The target is a phage integrase family protein from Bacillota, possibly a single domain of it: MANLKSDGKPKPQEVQPVKKSKDIKKIRQYLRGKNNKRDYAIWVCGTNFLLRATDLLKLRWNDVLEDENTFKTHLIIGEQKIDKTARGKINDDVKEALKLYKNNISDFNIENYIFTSRKGDSHITVRSLHKIIKTTLKELGIKGNFGTHTLRKTGAYKIYADNIKDNPAIISYIQKILNHSSKSVTLRYIGIEAEEIDDIFDNIKW

The starting binder is a nanobody (VHH): QVQLQESGGGLVQAGGSLRLSCAASGSISDDNFVGWYRQAPGKQREFVAISRLGIEVYAGSVKGRFTISRDNAKNTVYLQMNSLEPEDTAVYYCNVSRGGTSYWGQGTQVTVSA

The predicted pose of the binder on its target:
Amino acid sequence: MANLKSDGKPKPQEVQPVKKSKDIKKIRQYLRGKNNKRDYAIWVCGTNFLLRATDLLKLRWNDVLEDENTFKTHLIIGEQKIDKTARGKINDDVKEALKLYKNNISDFNIENYIFTSRKGDSHITVRSLHKIIKTTLKELGIKGNFGTHTLRKTGAYKIYADNIKDNPAIISYIQKILNHSSKSVTLRYIGIEAEEIDDIFDNIKW
Amino acid sequence: QVQLQESGGGLVQAGGSLRLSCAASGSISDDNFVGWYRQAPGKQREFVAISRLGIEVYAGSVKGRFTISRDNAKNTVYLQMNSLEPEDTAVYYCNVSRGGTSYWGQGTQVTVSA
């Protein structure tokens, strides 16, 4: 909804992040172990850049590369929804995933989309991304309601989980990144259940 | 281990400005959280500003008056404080967070006289 229209249309049951570090490790190892590294690169970029699925899938190699052998330091998204302050860092994790994938591309062109189908030079569809995510999590026995938003939610949840104990302002930071109207909307988006929300506020009596 | 040292505090009249600096003993990456917190006498420590990857979040009481920034080449975090009010009087603390590890400075006193 923060990334979707607020026109009041009924929403299906909410898509979830992957929260458990053990599950995230399983997913990454499984995807990295495949001969085709595209889906591994999608997962790593999606969870690190926190882009909407449509923006993620439209990334081109020259968005992340200075030249065929050199990565940019930061991703700058020039679309209307992202100002300069919302860019992601192209860290070692992202570089490793993209290098593995790039090495599998026989006719590399820096101007092409990063995440392409086997049949053409266009990017894969949101429907294909949805299938990749659902199939991967089913193969690994990871239960939940997952979809294309799972990547962004998982990345945002990771920021929350790593920082909430020492930095309660982290919720306000995530709210701003996701452009949410309230902290409650943000907590629900990253999969913090009502009971967990109550526990956060109840800890004040300690 | 990262050690943080704040400087730039002092006495200033209401309406004035101060710039706080926080020198880090080690490298600060753009994807580390940096922040400023403050504690007035008899009150709990409160958040002032945090930043990561060029995104800045401010407490409502300081929004529009204070600006957090950093100079990664100098491993330094800044807080520019404009239009200071007596209610801004506090000890100001610098914070850097890497994943789950938080580092704190010892603080610098800011006193705003009416």

Residues are numbered sequentially along each chain, not by an antibody scheme. The site centers on a helical stretch of the target from I159 to I177, flanked by loop residues such as H74 and K89. The binder meets it with all three CDRs and part of its framework. Every structure and binding effect here is computed, and none is measured. Each step mutates the incumbent, the best design so far.

The first step makes two binder mutations, D to E at position 31 in CDR1 and R to D at position 52 in CDR2. D31 rests against the target's K89, while R52 lies against the target's Y173 and shares a backbone hydrogen bond with it. How does the variant compare with the incumbent? It is predicted to bind far more weakly, and no reliable bound structure emerges. Reversing the charge and shortening the side chain at 52 seems the harsher change, but this step cannot separate the two.

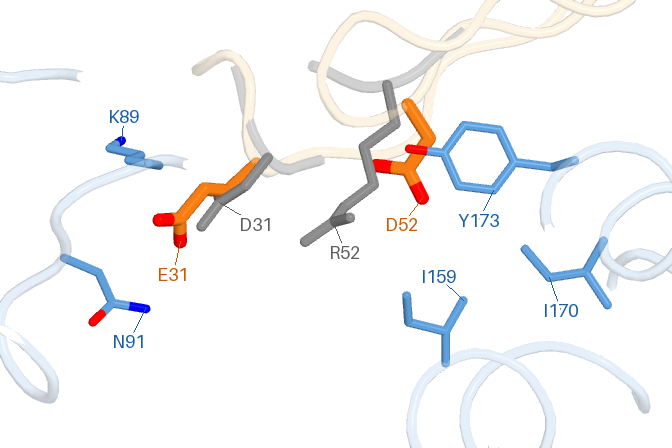
R52D and D31E, laid onto the earlier design's pose near the target's K89, N91, I159, I170 and Y173, with old side chains gray, new ones orange and target residues blue. Only one of the repeated predictions is pictured each time, with dashes for its possible hydrogen bonds; some don't hold up in repeat predictions, and the text doesn't count them.

The binder's S29, in CDR1, only grazes the target's K89. Would S to F at position 29 lower predicted binding? No, the variant is expected to bind about as well. The ring finds no lasting partner, which may be why it adds nothing, although the binder's Q44 now touches the target's K205. The incumbent stays.

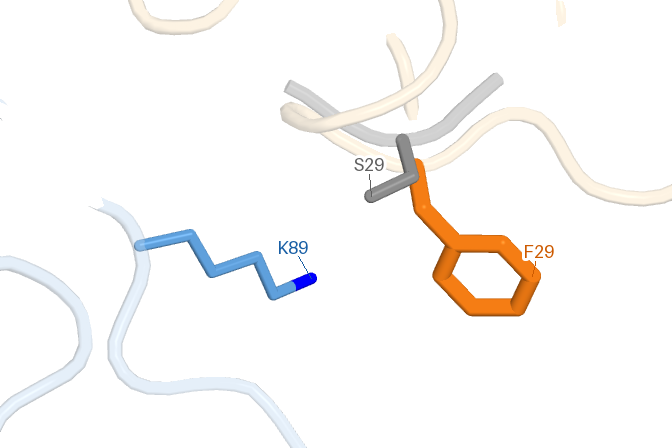
S29F with the target's K89.

G54, in the binder's CDR2, has no stable contact with the target. Does G to Y at position 54 leave binding intact? Yes, predicted binding is essentially untouched. The tyrosine settles against the target's H74, so there seems to be room for a ring, but the contact brings no clear gain and the mutation is not kept.

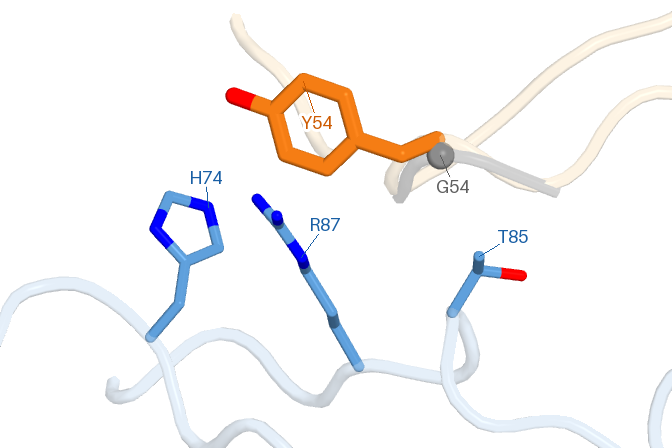
G54Y with the target's H74, T85 and R87.

The binder's R52 has both packing and a backbone hydrogen bond with the target's Y173. How does R to G at position 52 affect the design? It is predicted to fall far below the incumbent, with no convincing pose. Glycine can still make backbone bonds, so the likely loss is the long side chain against the tyrosine, perhaps along with some firmness in the loop.

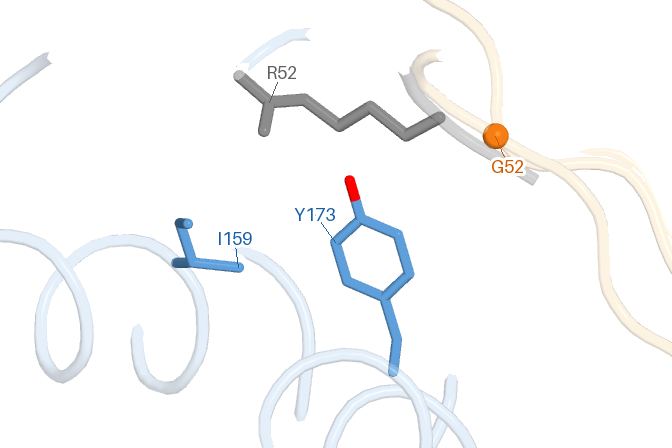
R52G with the target's I159 and Y173.

Would D to E at position 31 alone, lengthening the binder's acid that rests on the target's K89, weaken binding? No, the prediction is about the same, and the incumbent stands. The glutamate hydrogen-bonds to the target's N91 instead, apparently an even trade. This points to position 52 as the cause of the first step's collapse.

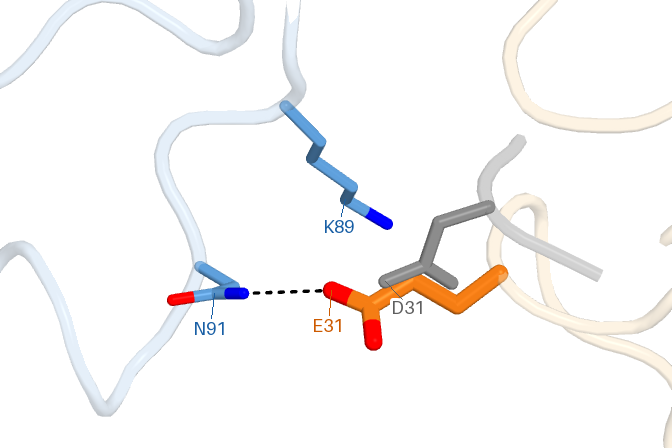
D31E with the target's K89 and N91.

The binder's F33, in CDR1, sits against the target's I159, N163, I170 and Y173, and its S102, in CDR3, touches the target's D166. Do F to L at position 33 and S to G at position 102 leave binding intact? Yes, and they are predicted to improve it, so both enter the incumbent.

L33 nestles against the target's N163, N167 and I170, and G102 makes a backbone hydrogen bond to D166. Elsewhere, the binder's R52 reaches the target's I159, its S97 hydrogen-bonds to N163, and its F47 touches W206. Smaller side chains may let the surfaces settle closer, but neither mutation can be credited alone.

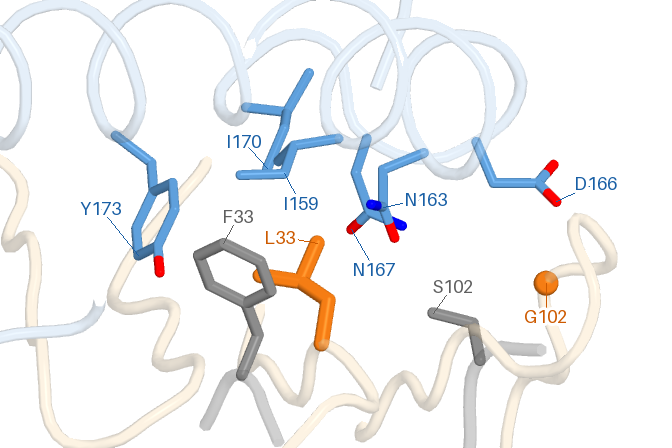
F33L and S102G with the target's I159, N163, D166, N167, I170 and Y173.

G100, in the binder's CDR3, just brushes the target's D162. What does G to Y at position 100 do? The variant is expected to underperform the incumbent. The tyrosine does pack against D162, so the contacts do not explain the drop. The loop may need a backbone shape that glycine adopts more easily.

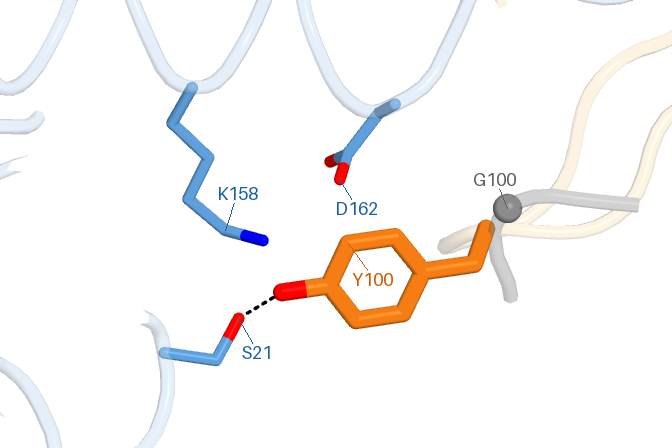
G100Y with the target's S21, K158 and D162.

In the same loop, the binder's S97 hydrogen-bonds to the target's N163. Would S to N at position 97 give a weaker binder? No, it is expected to bind better, and it becomes the incumbent. The asparagine hydrogen-bonds to the backbone of the target's D162 while lying against N163, so the longer polar side chain seems to span this part of the helix well. The binder's Y37 also gains packing on the target's N167, and its W104 on D166, while its F47 leaves W206.

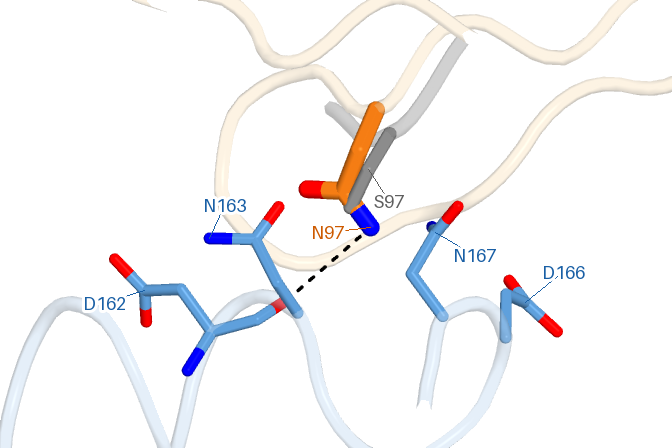
S97N with the target's D162, N163, D166 and N167.

The binder's I55, in CDR2, lies against the target's Y173, K176 and I177. Does binding survive I to V at position 55? Yes, it is predicted to be much the same. Valine keeps those partners and also touches the target's T85 and A86. Either branched, nonpolar residue seems to serve, and the isoleucine stays.

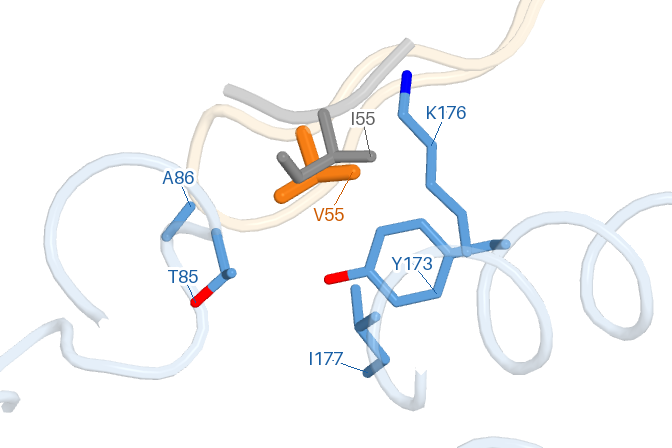
I55V with the target's T85, A86, Y173, K176 and I177.

The binder's L33 is tucked against the target's N163, N167 and I170. How does L to H at position 33 compare with the incumbent? Its computed binding is much weaker, and no dependable pose is found. Both phenylalanine and leucine allow a bound structure here, so polarity is a likelier problem than size. Burying histidine beside I170 may strip away its water without supplying suitable hydrogen bonds.

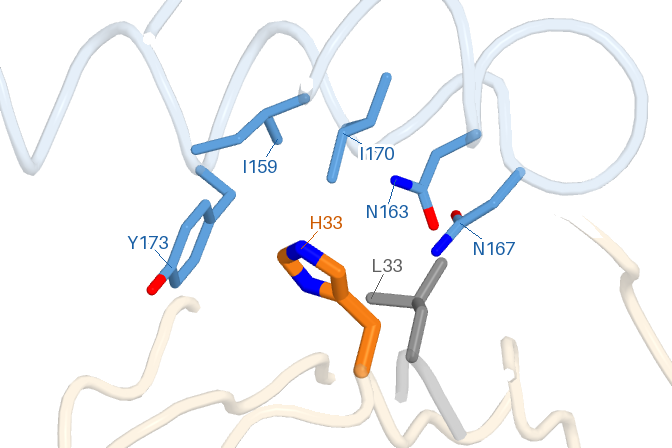
L33H with the target's I159, N163, N167, I170 and Y173.

By now the binder's R52 packs against the target's I159 and Y173, with a further hydrogen bond to Y173 besides the backbone one. Would R to G at position 52 weaken this incumbent? Yes, predicted binding falls sharply, again without a credible pose. The gains made elsewhere apparently cannot replace the arginine.

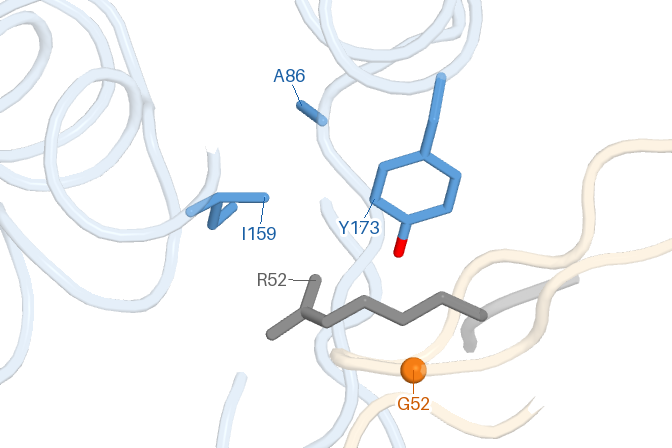
R52G with the target's A86, I159 and Y173.

V57, in the binder's CDR2, rests on the target's S172 and Y173. Does V to Q at position 57 leave binding intact? No, it is predicted to impair it. Glutamine keeps both contacts and adds a hydrogen bond to the backbone of S172. That bond may not repay the cost of confining a flexible, polar side chain where a compact, nonpolar one fits.

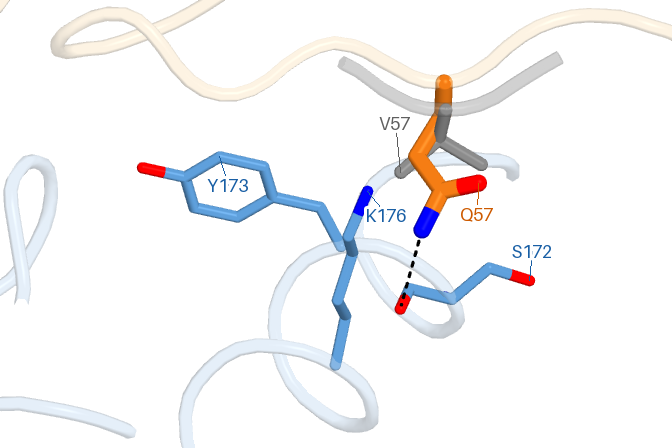
V57Q with the target's S172, Y173 and K176.

The binder's L53, also in CDR2, leans on the target's K89. What is the effect of L to F at position 53? The variant is predicted to bind less well than the incumbent. The ring keeps K89 and reaches the target's A86 too, so lost contact is not the explanation. A rigid ring may sit less comfortably against this loop.

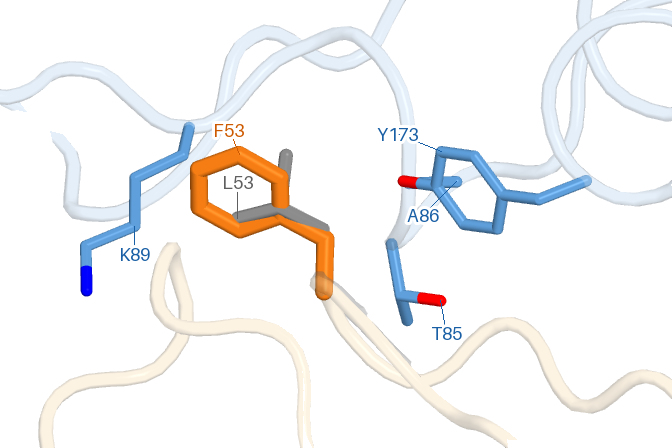
L53F with the target's T85, A86, K89 and Y173.

The binder's L53 touches the target's K89, and its N97 bonds to the backbone of the target's D162 and touches N163. Would the variant with L to V at position 53 and N to K at position 97 be expected to bind less well? Yes, far less well in the prediction.

V53 only skims its target neighbors, K89 included. K97 keeps the bond to D162 and forms a salt bridge with the target's D166, but the binder's G102 loses its bond to D166, its N95 loses one to N167, and its R52 leaves I159. New contacts from the binder's D30 to the target's H74 and from its V57 to K176 do not compensate. Valine may be too short, or lysine may upset the polar network; the step cannot tell which.

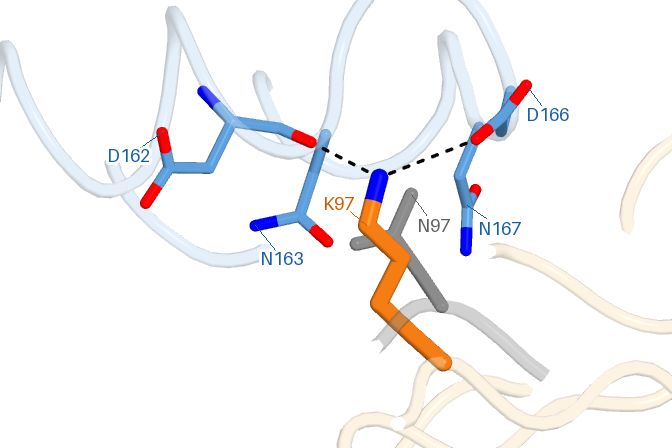
N97K with the target's D162, N163, D166 and N167.

The binder's D30, in CDR1, forms a salt bridge with the target's K89, and its I50, in CDR2, sits on the target's A169. Do D to W at position 30 and I to W at position 50 preserve binding? No, they are predicted to damage it severely, and no trustworthy pose results. One removes a charge pair and the other may crowd the helix, so either or both could be responsible.

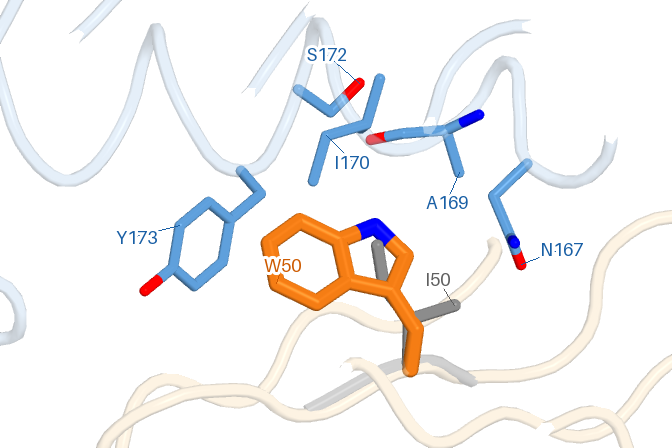
I50W, laid onto the earlier design's pose near the target's N167, A169, I170, S172 and Y173.

E56, in the binder's CDR2, makes a backbone hydrogen bond with the target's K176. How does E to P at position 56 affect the design? The variant is predicted to outperform the incumbent, and it takes its place. The same bond persists, so the contacts do not account for the gain. Proline restricts the backbone and may hold this stretch in its binding shape.

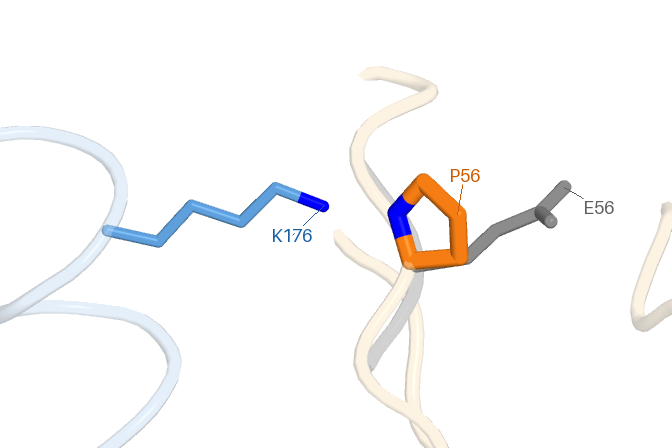
E56P with the target's K176.

The best design therefore carries four mutations: F to L at position 33, E to P at position 56, S to N at position 97 and S to G at position 102. It is predicted to bind far better than the starting nanobody, with a confidently modelled interface.

Its sequence is: QVQLQESGGGLVQAGGSLRLSCAASGSISDDNLVGWYRQAPGKQREFVAISRLGIPVYAGSVKGRFTISRDNAKNTVYLQMNSLEPEDTAVYYCNVNRGGTGYWGQGTQVTVSA

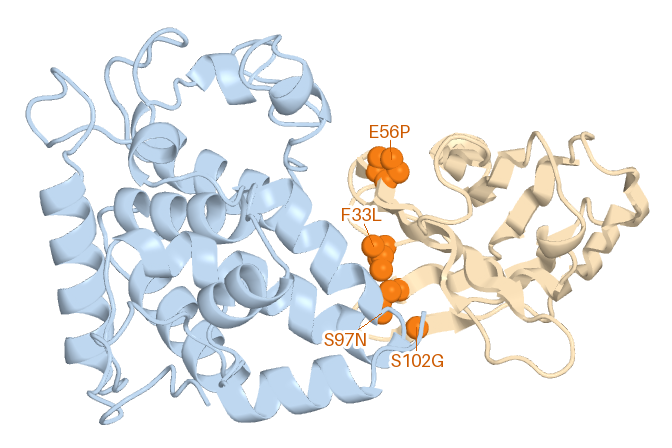
The whole final complex, with the target pale blue, the binder pale orange and the side chains that differ from the start as orange spheres.

What does this target want from a binder? The predictions favor arginine at binder position 52, against the target's I159 and Y173, and a nonpolar residue at 33, beside I170. Around them they favor moderately sized nonpolar side chains: leucine at 53, isoleucine or valine at 55, proline at 56 and valine at 57, with I50 and F47 left covering the target's A169. Along the target's polar stretch of D162, N163, D166 and N167, they favor uncharged hydrogen bonding from the binder's N97, Y37, N95 and the backbone of G102. The mutations at 33 and 102 are supported only as a pair.

The predictions disfavor losing the arginine, polar replacements at 33 or 57, and aromatic rings at 53 or 100. The double tryptophan at 30 and 50, and valine at 53 with lysine at 97, are also combinations to avoid. Binder positions 29, 31 and 54 tolerate the changes tried without a predicted gain. On this surface, an added contact does not by itself mean better predicted binding.